Mutating a minibinder against a bacterial SRPBCC family protein

The binder covered a broad surface on this bacterial SRPBCC family protein: a largely hydrophobic patch where helices met strands, bordered by loops carrying prolines and acidic side chains.

Target sequence: MSDDGQLGTDTVVRFERVLPGPIERVWAYLTTSAHLAGWLGEGTIEPRAGGAVDIGKGHIRGIVTQWKPPRLLAYTWNVFGPDDVESPFPESYVMIELKPHGDDVLLTLTHRPILAGFEGLTRTGWHTLLDMLGALLRGEEPEPRQVLMERNRLRYGVEKLPG

The starting design was a helical minibinder of 74 residues: DLARKLKEIFKKKNFNYKILEIIFEYVKEALKEGDDEVLYKFLGKNFTEEEAEILIRGIIEFYNYYYEFFYGSQ

This is the structural model for those sequences.
Amino acid sequence: MSDDGQLGTDTVVRFERVLPGPIERVWAYLTTSAHLAGWLGEGTIEPRAGGAVDIGKGHIRGIVTQWKPPRLLAYTWNVFGPDDVESPFPESYVMIELKPHGDDVLLTLTHRPILAGFEGLTRTGWHTLLDMLGALLRGEEPEPRQVLMERNRLRYGVEKLPG
Amino acid sequence: DLARKLKEIFKKKNFNYKILEIIFEYVKEALKEGDDEVLYKFLGKNFTEEEAEILIRGIIEFYNYYYEFFYGSQ
Repeated sequence: MSDDGQLGTDTVVRFERVLPGPIERVWAYLTTSAHLAGWLGEGTIEPRAGGAVDIGKGHIRGIVTQWKPPRLLAYTWNVFGPDDVESPFPESYVMIELKPHGDDVLLTLTHRPILAGFEGLTRTGWHTLLDMLGALLRGEEPEPRQVLMERNRLRYGVEKLPG
Repeated sequence: DLARKLKEIFKKKNFNYKILEIIFEYVKEALKEGDDEVLYKFLGKNFTEEEAEILIRGIIEFYNYYYEFFYGSQ
């Protein structure tokens, strides 16, 4: 390894989805525990910069970095394994922006940096979760999460690793 | 505790998280080819056999655990 500074690029997962409005309703689905349970998982996001993020009973933990309702939610993303007291991988960042889109809302989600080898998993996961979010906002019952995950895993060519 | 074991190895060896990406690439190649010779040759330069086993098992288990988060089974 050299003492010189290095140039590099980060892998980003990015989605754009057009969702029914109003924008405040979409914001509520991104931020309230009762709504989060329907698409992202059981969890809480404290409603302020510096607030705690806990999704999936401690599976994902982080801190809110931007809280600008109804347009900008950002938080850190740390993945914990069973019984971990610290995350084994570098922190990443989720940013969700909402913009008016006629009577609808344009949602843009980015997640960066994505650890090499985890690109397909992360694409598959967010695709699935955003499909569920969209269905809920349209007043539809989402397809089962496991069905969507399997379909999207195949869409992106992702294999489960042997355990 | 997987995270603790991984961090102990990395702290002891003064390695950064980029090495995990390299290990994961070698692990994926070994699984695809059905041959782990190149993977273990790389790991043997820097790790004991016990440490190598922890690293390989650990990153696979972590990947699968993270997969289960999205799947909704945890």

Every structure and binding effect described here came from computation, and none was measured. All mutations were in the binder, and each mutant was made from, and compared with, the best design so far.

1. With threonine in place of Ala3 and phenylalanine in place of Glu68, predicted affinity fell. Thr3, in the first helix, kept alanine's contacts with the target's Asp84 and Pro88 and added a hydrogen bond to Asp84. Phe68 only grazed the target's His59. These contacts did not explain the loss.

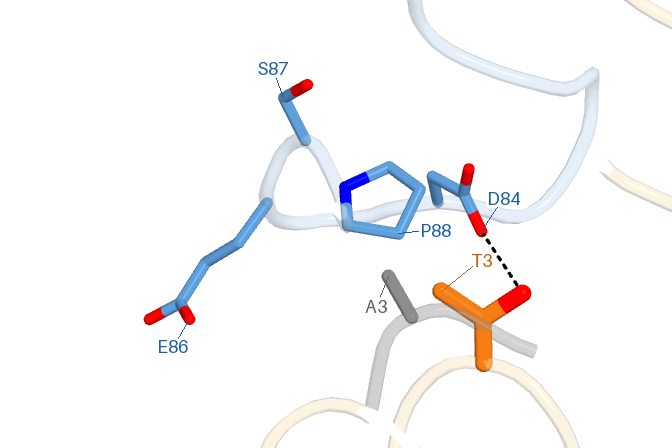
Threonine in place of Ala3 near the target's Asp84 and Pro88, with the old side chain gray, the new one orange and target residues blue. These views use one predicted model apiece and draw its polar contacts as dashes; the discussion ignores those that don't recur across predictions.

2. In the presence of asparagine in place of Leu20 and leucine in place of Phe70, predicted binding was greatly diminished. Asn20, in the second helix, traded packing against the target's Phe89 for a hydrogen bond to its Ala116 backbone. Leu70, in the fourth helix, still touched the target's Leu121, Gly125 and Met149 but no longer reached Leu129. Either loss of hydrophobic contact could have mattered.

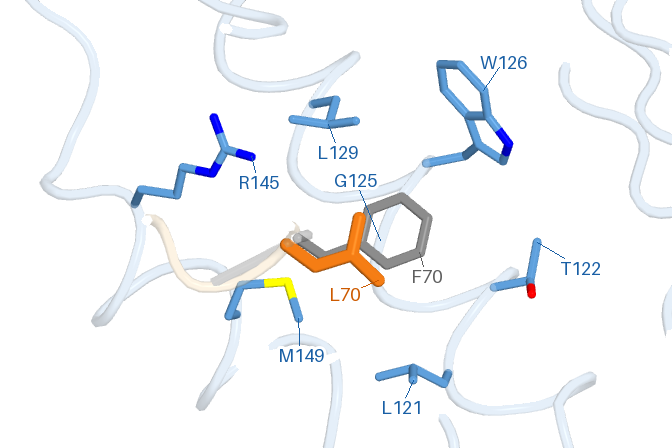
Leucine in place of Phe70, with the target's Leu121, Gly125, Leu129 and Met149.

3. Next came leucine in place of both Phe69 and Phe70. Predicted affinity worsened sharply, and no reliable complex emerged. Phe69 had rested against the target's Ile55, His59, Ile60 and Trp77, with Phe70 filling the neighboring patch. Two smaller, branched side chains probably filled that space poorly.

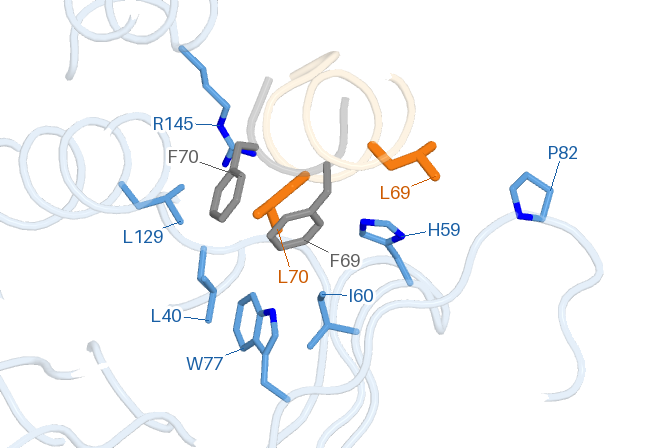
Leucines in place of Phe69 and Phe70, with the target's His59, Ile60, Trp77 and Leu129.

4. Binding-wise, the mutant with valine in place of Ala3, glutamine in place of Glu68 and aspartate in place of Phe69 was severely impaired in the prediction. Its placement was too uncertain to read contacts from. Putting a charge among the target's Ile55, Ile60 and Trp77 was the likeliest cause, although it was not tested alone.

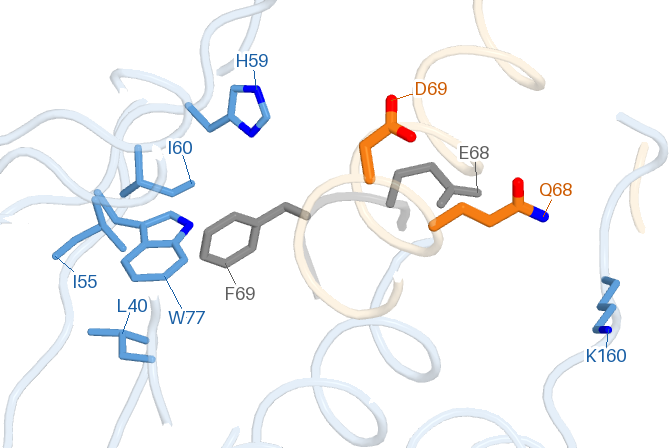
Aspartate in place of Phe69 and glutamine in place of Glu68, with the target's Ile55, His59, Ile60 and Trp77.

5. For methionine in place of Leu20, glutamine in place of Tyr65 and aspartate in place of Tyr67, the computed verdict was neutral. Met20 kept the target's Phe89 and added its Leu115. Of the target residues the tyrosines had touched, Gln65 retained only Pro82 and Asp67 only Leu121. Both rings looked dispensable, unless gains elsewhere had compensated. The mutations were not kept.

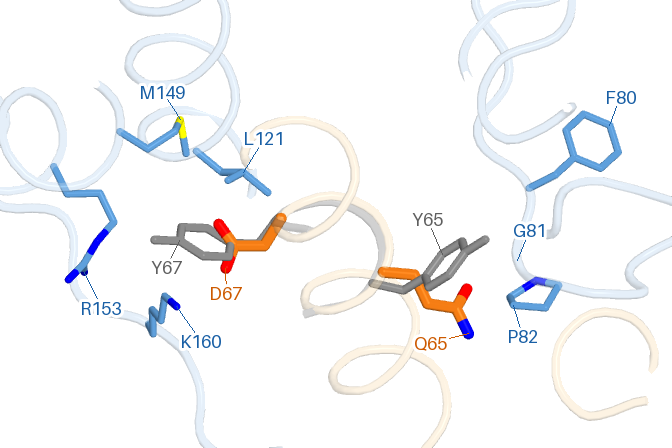
Glutamine in place of Tyr65 and aspartate in place of Tyr67, with the target's Pro82, Leu121 and Arg153.

6. In the presence of arginine in place of Lys32, modelled binding was enhanced. Neither side chain made steady contact with the target, and the binder's Glu21 stopped packing against the target's Ala116, so the contacts left the gain unexplained. This became the best design so far, and Arg32 was carried forward.

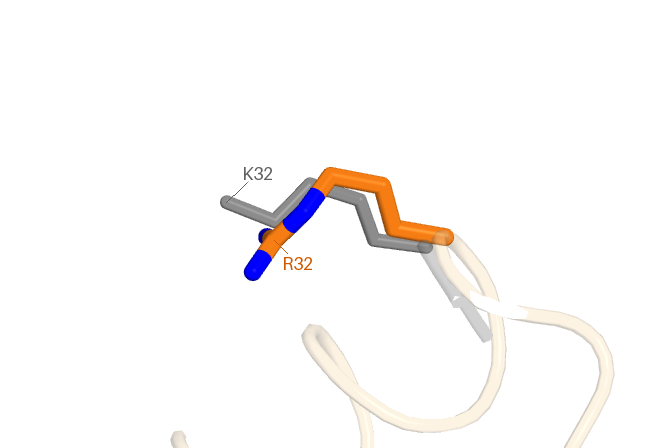
Arginine in place of Lys32, with the old binder laid onto the new pose and no target residue close enough to draw.

7. With glutamine in place of Phe62, predicted affinity stayed about where it was. Glutamine preserved the packing against the target's Pro88 and Phe89 and added a hydrogen bond to its Asp84. This fourth-helix position apparently did not require a ring, but the mutation was not adopted here.

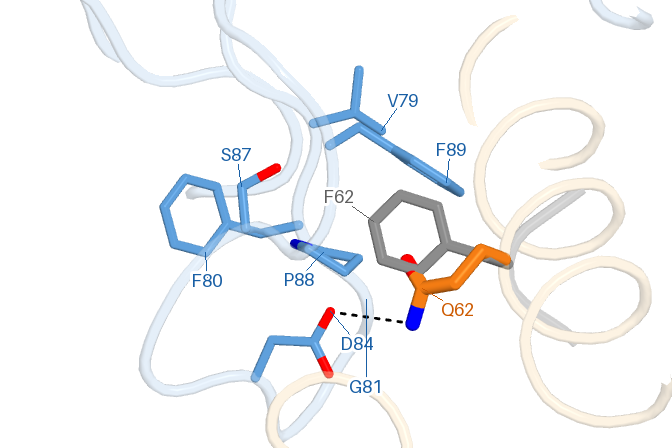
Glutamine in place of Phe62, with the target's Asp84, Pro88 and Phe89.

8. Then came methionine in place of Tyr71, and predicted affinity was maintained. Both residues packed against the target's Gln146 and Met149 and made a backbone hydrogen bond to Gln146, so the tyrosine ring seemed to add little. The best design so far was unchanged.

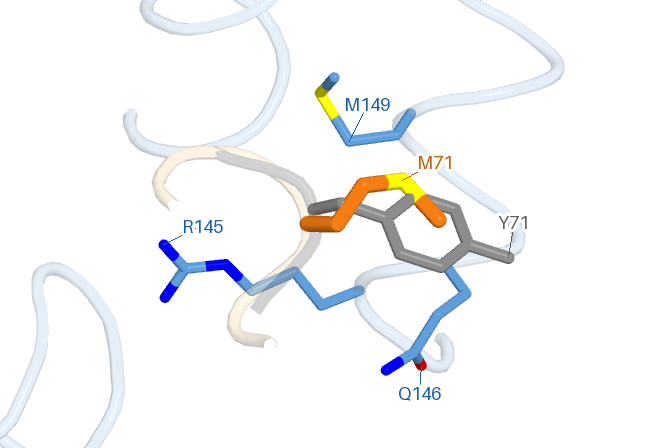
Methionine in place of Tyr71, with the target's Gln146 and Met149.

9. The mutant with tryptophan in place of Phe62 was essentially unchanged in predicted binding. The larger ring kept the target's Pro88 and Phe89, and both packed against and hydrogen bonded to its Asp84, which the binder's Ala3 stopped touching. Extra bulk brought no evident benefit and was not kept.

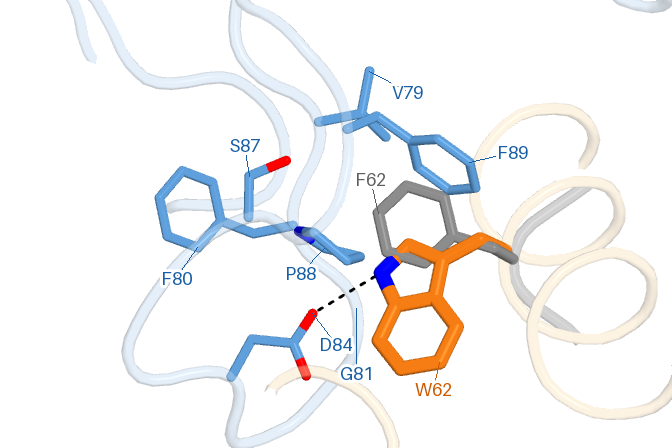
Tryptophan in place of Phe62, with the target's Asp84, Pro88 and Phe89.

10. For alanine in place of Leu20, methionine in place of Tyr66 and leucine in place of Phe70, the computed verdict was a large loss. Ala20 touched the target's Ala116 instead of Leu115. Tyr66 had contacted the target's Trp77, Val79, Phe118 and Leu121, whereas methionine reached only Val79. Leu70 lost the target's Thr122 and Leu129 and the backbone hydrogen bond to Arg145. Thinner packing at several sites probably added up.

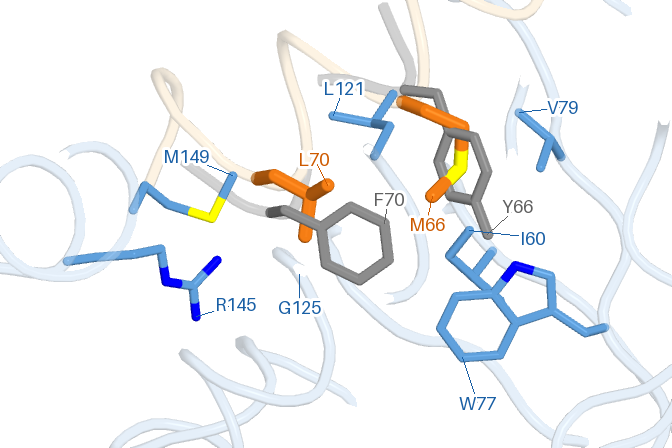
Leucine in place of Phe70 and methionine in place of Tyr66, with the target's Trp77, Val79, Leu121 and Arg145.

11. In the presence of isoleucine in place of Phe10, predicted binding was diminished. The ring had extended from the first helix to the target's Pro88 and Phe89, but isoleucine made no steady contact, and the binder's Leu6 also lost Pro88. This single mutation suggested that the position needed the ring's reach.

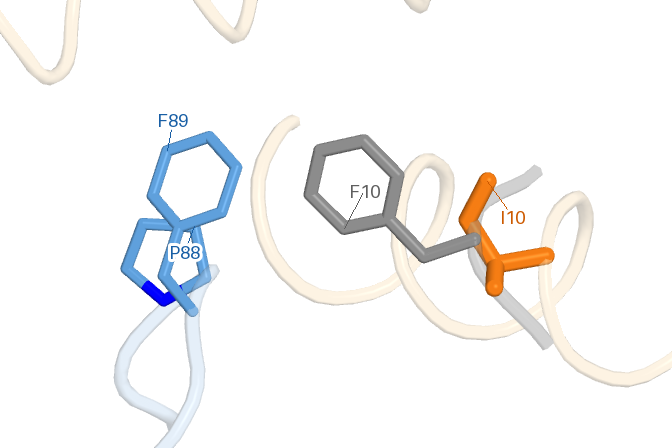
Isoleucine in place of Phe10, with the target's Pro88 and Phe89.

12. With arginine in place of Lys18, alanine in place of Tyr63 and lysine in place of Tyr66, predicted affinity fell steeply, leaving no trustworthy pose. Lys18 had been marginal to the interface, but both tyrosines had covered the target's Phe118 and Leu121. Removing one ring and replacing the other with a charge plausibly spoiled that hydrophobic contact.

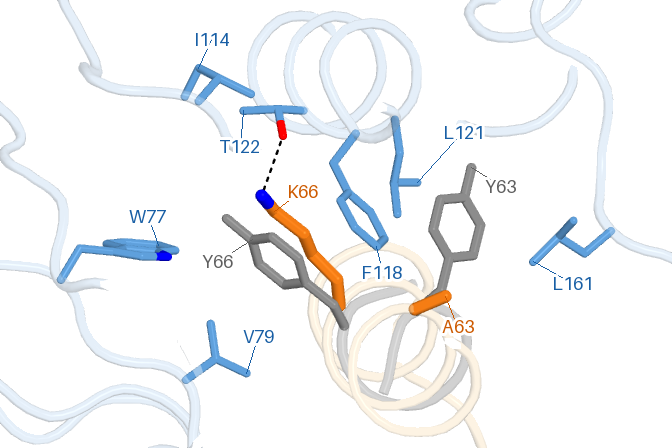
Lysine in place of Tyr66 and alanine in place of Tyr63, with the target's Trp77, Phe118, Leu121 and Leu161.

13. Next were leucine in place of Lys18, valine in place of Phe62 and methionine in place of Phe69. Predicted affinity worsened greatly, and the binder found no convincing position. Position 62 had tolerated other changes, so suspicion fell on losing the Phe69 ring beside the target's Ile60 and Trp77, though the effects could not be separated.

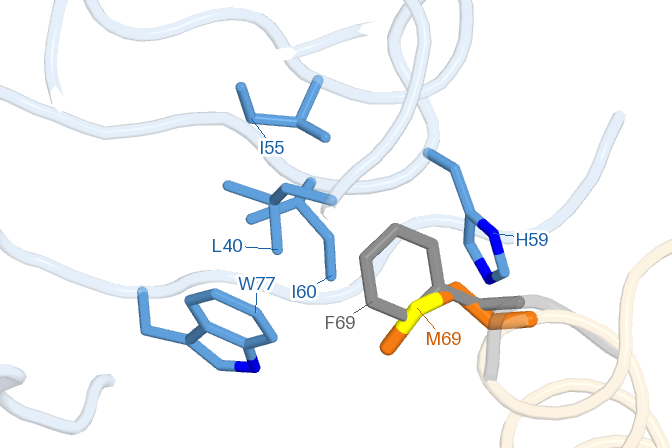
Methionine in place of Phe69, with the target's Ile55, His59, Ile60 and Trp77.

14. Binding-wise, the mutant with leucine in place of Phe24 and alanine in place of Tyr71 was predicted to be improved. Leu24 kept the target's Gly117 and Phe118 but lost Leu161, while Ala71 retained only the target's Met149. The binder's Leu20, Glu21 and Ser73 gained contacts with the target's Phe89, Ala116 and Gln146, respectively. Smaller side chains may have let the binder settle better. Both mutations entered the best design so far.

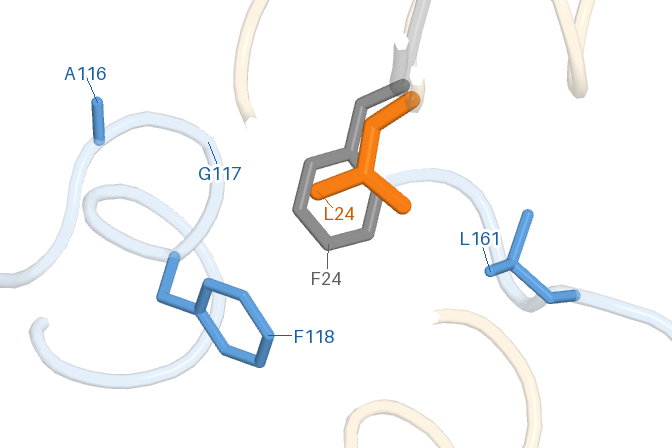
Leucine in place of Phe24, with the target's Gly117, Phe118 and Leu161.

15. For glutamine in place of Phe62 and isoleucine in place of Tyr66, the computed verdict was neutral. Gln62 again hydrogen bonded to the target's Asp84. Ile66 lost the packing and hydrogen bond with the target's Trp77 but kept Val79, Phe118 and Leu121, suggesting that hydrophobic coverage mattered more than that bond. Neither was carried forward.

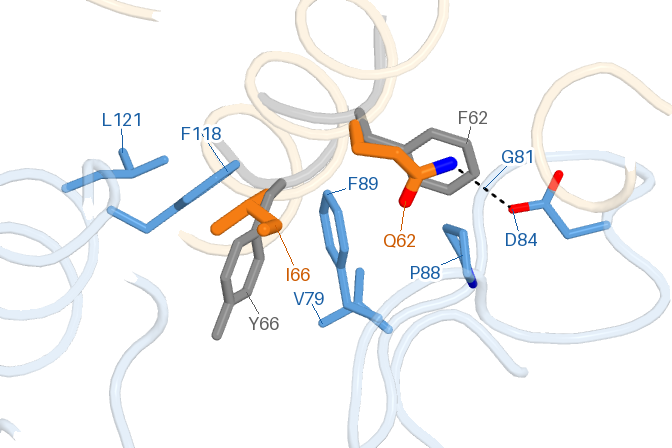
Isoleucine in place of Tyr66 and glutamine in place of Phe62, with the target's Val79, Asp84, Phe118 and Leu121.

16. In the presence of phenylalanine in place of Tyr65 and methionine in place of Phe70, predicted binding appeared unaffected, and the mutant was set aside. Phe65 still lay against the target's His59, Gly81 and Pro82. Met70 kept the target's Gly125, Met149 and Arg145 but lost Leu121, Thr122 and Leu129. Missing Leu129 therefore could not by itself account for the Leu70 results, and methionine's flexibility may have helped.

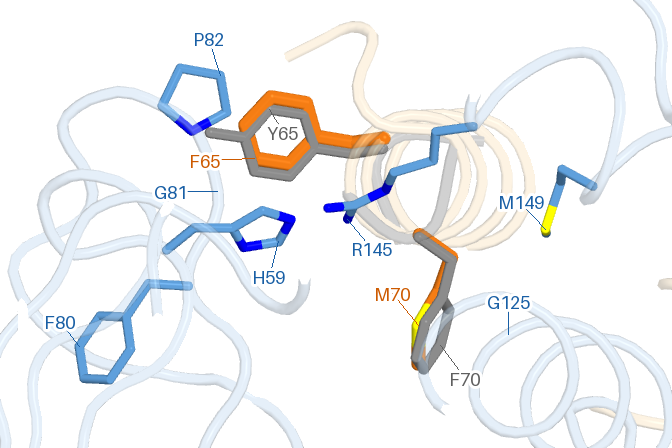
Methionine in place of Phe70 and phenylalanine in place of Tyr65, with the target's His59, Pro82, Gly125 and Met149.

17. With isoleucine in place of Leu20, leucine in place of Lys28 and valine in place of Leu31, predicted affinity fell. Ile20 lost the target's Leu115, while Val31 kept its Pro162. Leu28 gained the target's Gly117 and Phe118 but left Glu159, which also lost a salt bridge that the binder's Arg32 had by then formed. The added hydrophobic contact perhaps could not repay those losses.

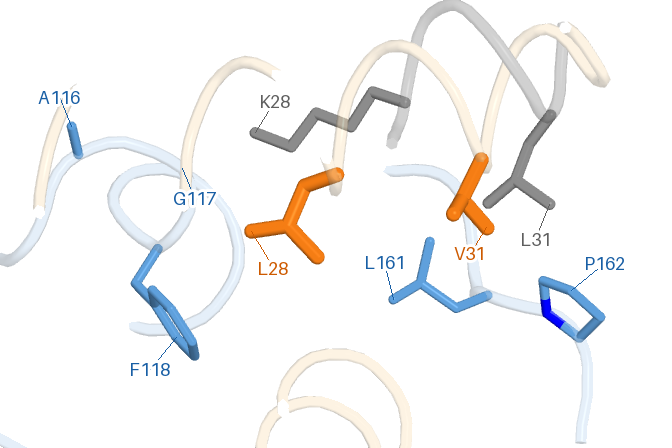
Leucine in place of Lys28 and valine in place of Leu31, with the old binder laid onto the new pose near the target's Phe118, Leu161 and Pro162.

18. Then came glutamine in place of Phe62, asparagine in place of Tyr65 and aspartate in place of Tyr67. Predicted affinity improved. Gln62 hydrogen bonded to the backbone of the target's Val79, Asn65 kept only a backbone hydrogen bond to its His59, and Asp67 formed a salt bridge with its Arg153. Polar partners seemed to suit these sites, but Gln62 and Asp67 had each appeared in neutral mutants, so no single mutation earned the credit. All three joined the best design so far.

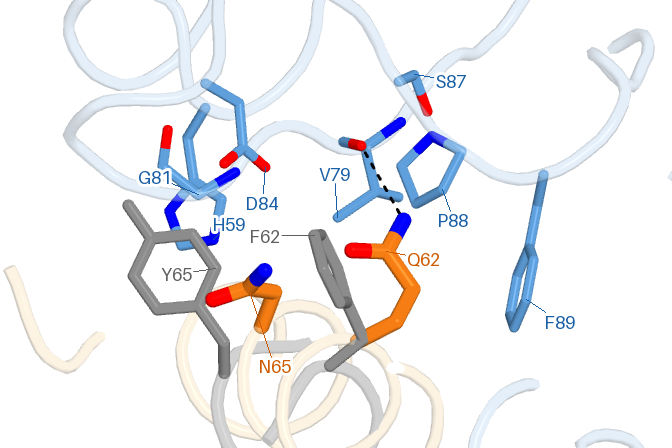
Glutamine in place of Phe62 and asparagine in place of Tyr65, with the target's His59, Val79, Pro88 and Phe89.

19. The mutant with leucine in place of Lys28, tryptophan in place of Tyr63 and glycine in place of Ser73 was impaired in predicted binding. Leu28 again reached the target's Gly117 and Phe118. Trp63 kept tyrosine's contacts, added the target's Val158 and Lys160, and hydrogen bonded to its Gly117 backbone. Gly73 gave up a faint contact with the target's Gln146. The richer packing offered no clear explanation for the decline.

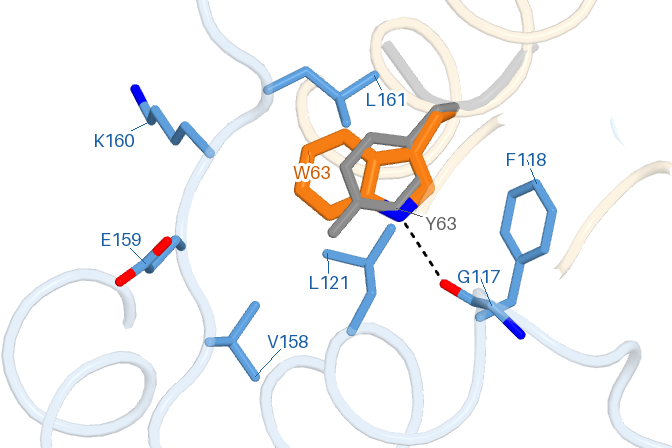
Tryptophan in place of Tyr63, with the target's Gly117, Phe118, Val158 and Lys160.

The best design overall was mutant 18, which carried Leu24, Arg32, Gln62, Asn65, Asp67 and Ala71. It had a confidently modelled interface and was predicted to bind far better than the starting design.

Final sequence: DLARKLKEIFKKKNFNYKILEIILEYVKEALREGDDEVLYKFLGKNFTEEEAEILIRGIIEQYNNYDEFFAGSQ

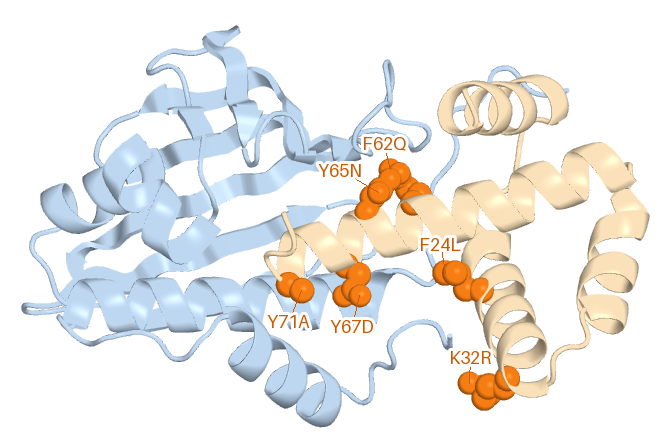
The final complex, with the target pale blue, the binder pale orange and side chains that differ from the start as orange spheres.

The predictions favored a hydrophobic core on the binder's fourth helix: Phe69 against the target's Ile55 and Ile60, Phe70 against its Gly125, Leu129 and Met149, and Tyr63 and Tyr66 over its Phe118. Isoleucine at 66 and methionine at 70 were tolerated. The target's loops were best served by the binder's Phe10 against Pro88 and Phe89, and by leucine or methionine at 20 against Phe89 and Leu115.

Around that core, the predictions favored smaller side chains at binder positions 24 and 71, polar ones at 62 and 65, aspartate at 67 facing the target's Arg153, and arginine at 32 near its Glu159. The mutations to avoid were isoleucine at 10 and, on evidence from combined mutants only, any of the tested replacements for Phe69 or Tyr63, leucine at 28 or 70, methionine or lysine at 66, and alanine, asparagine or isoleucine at 20.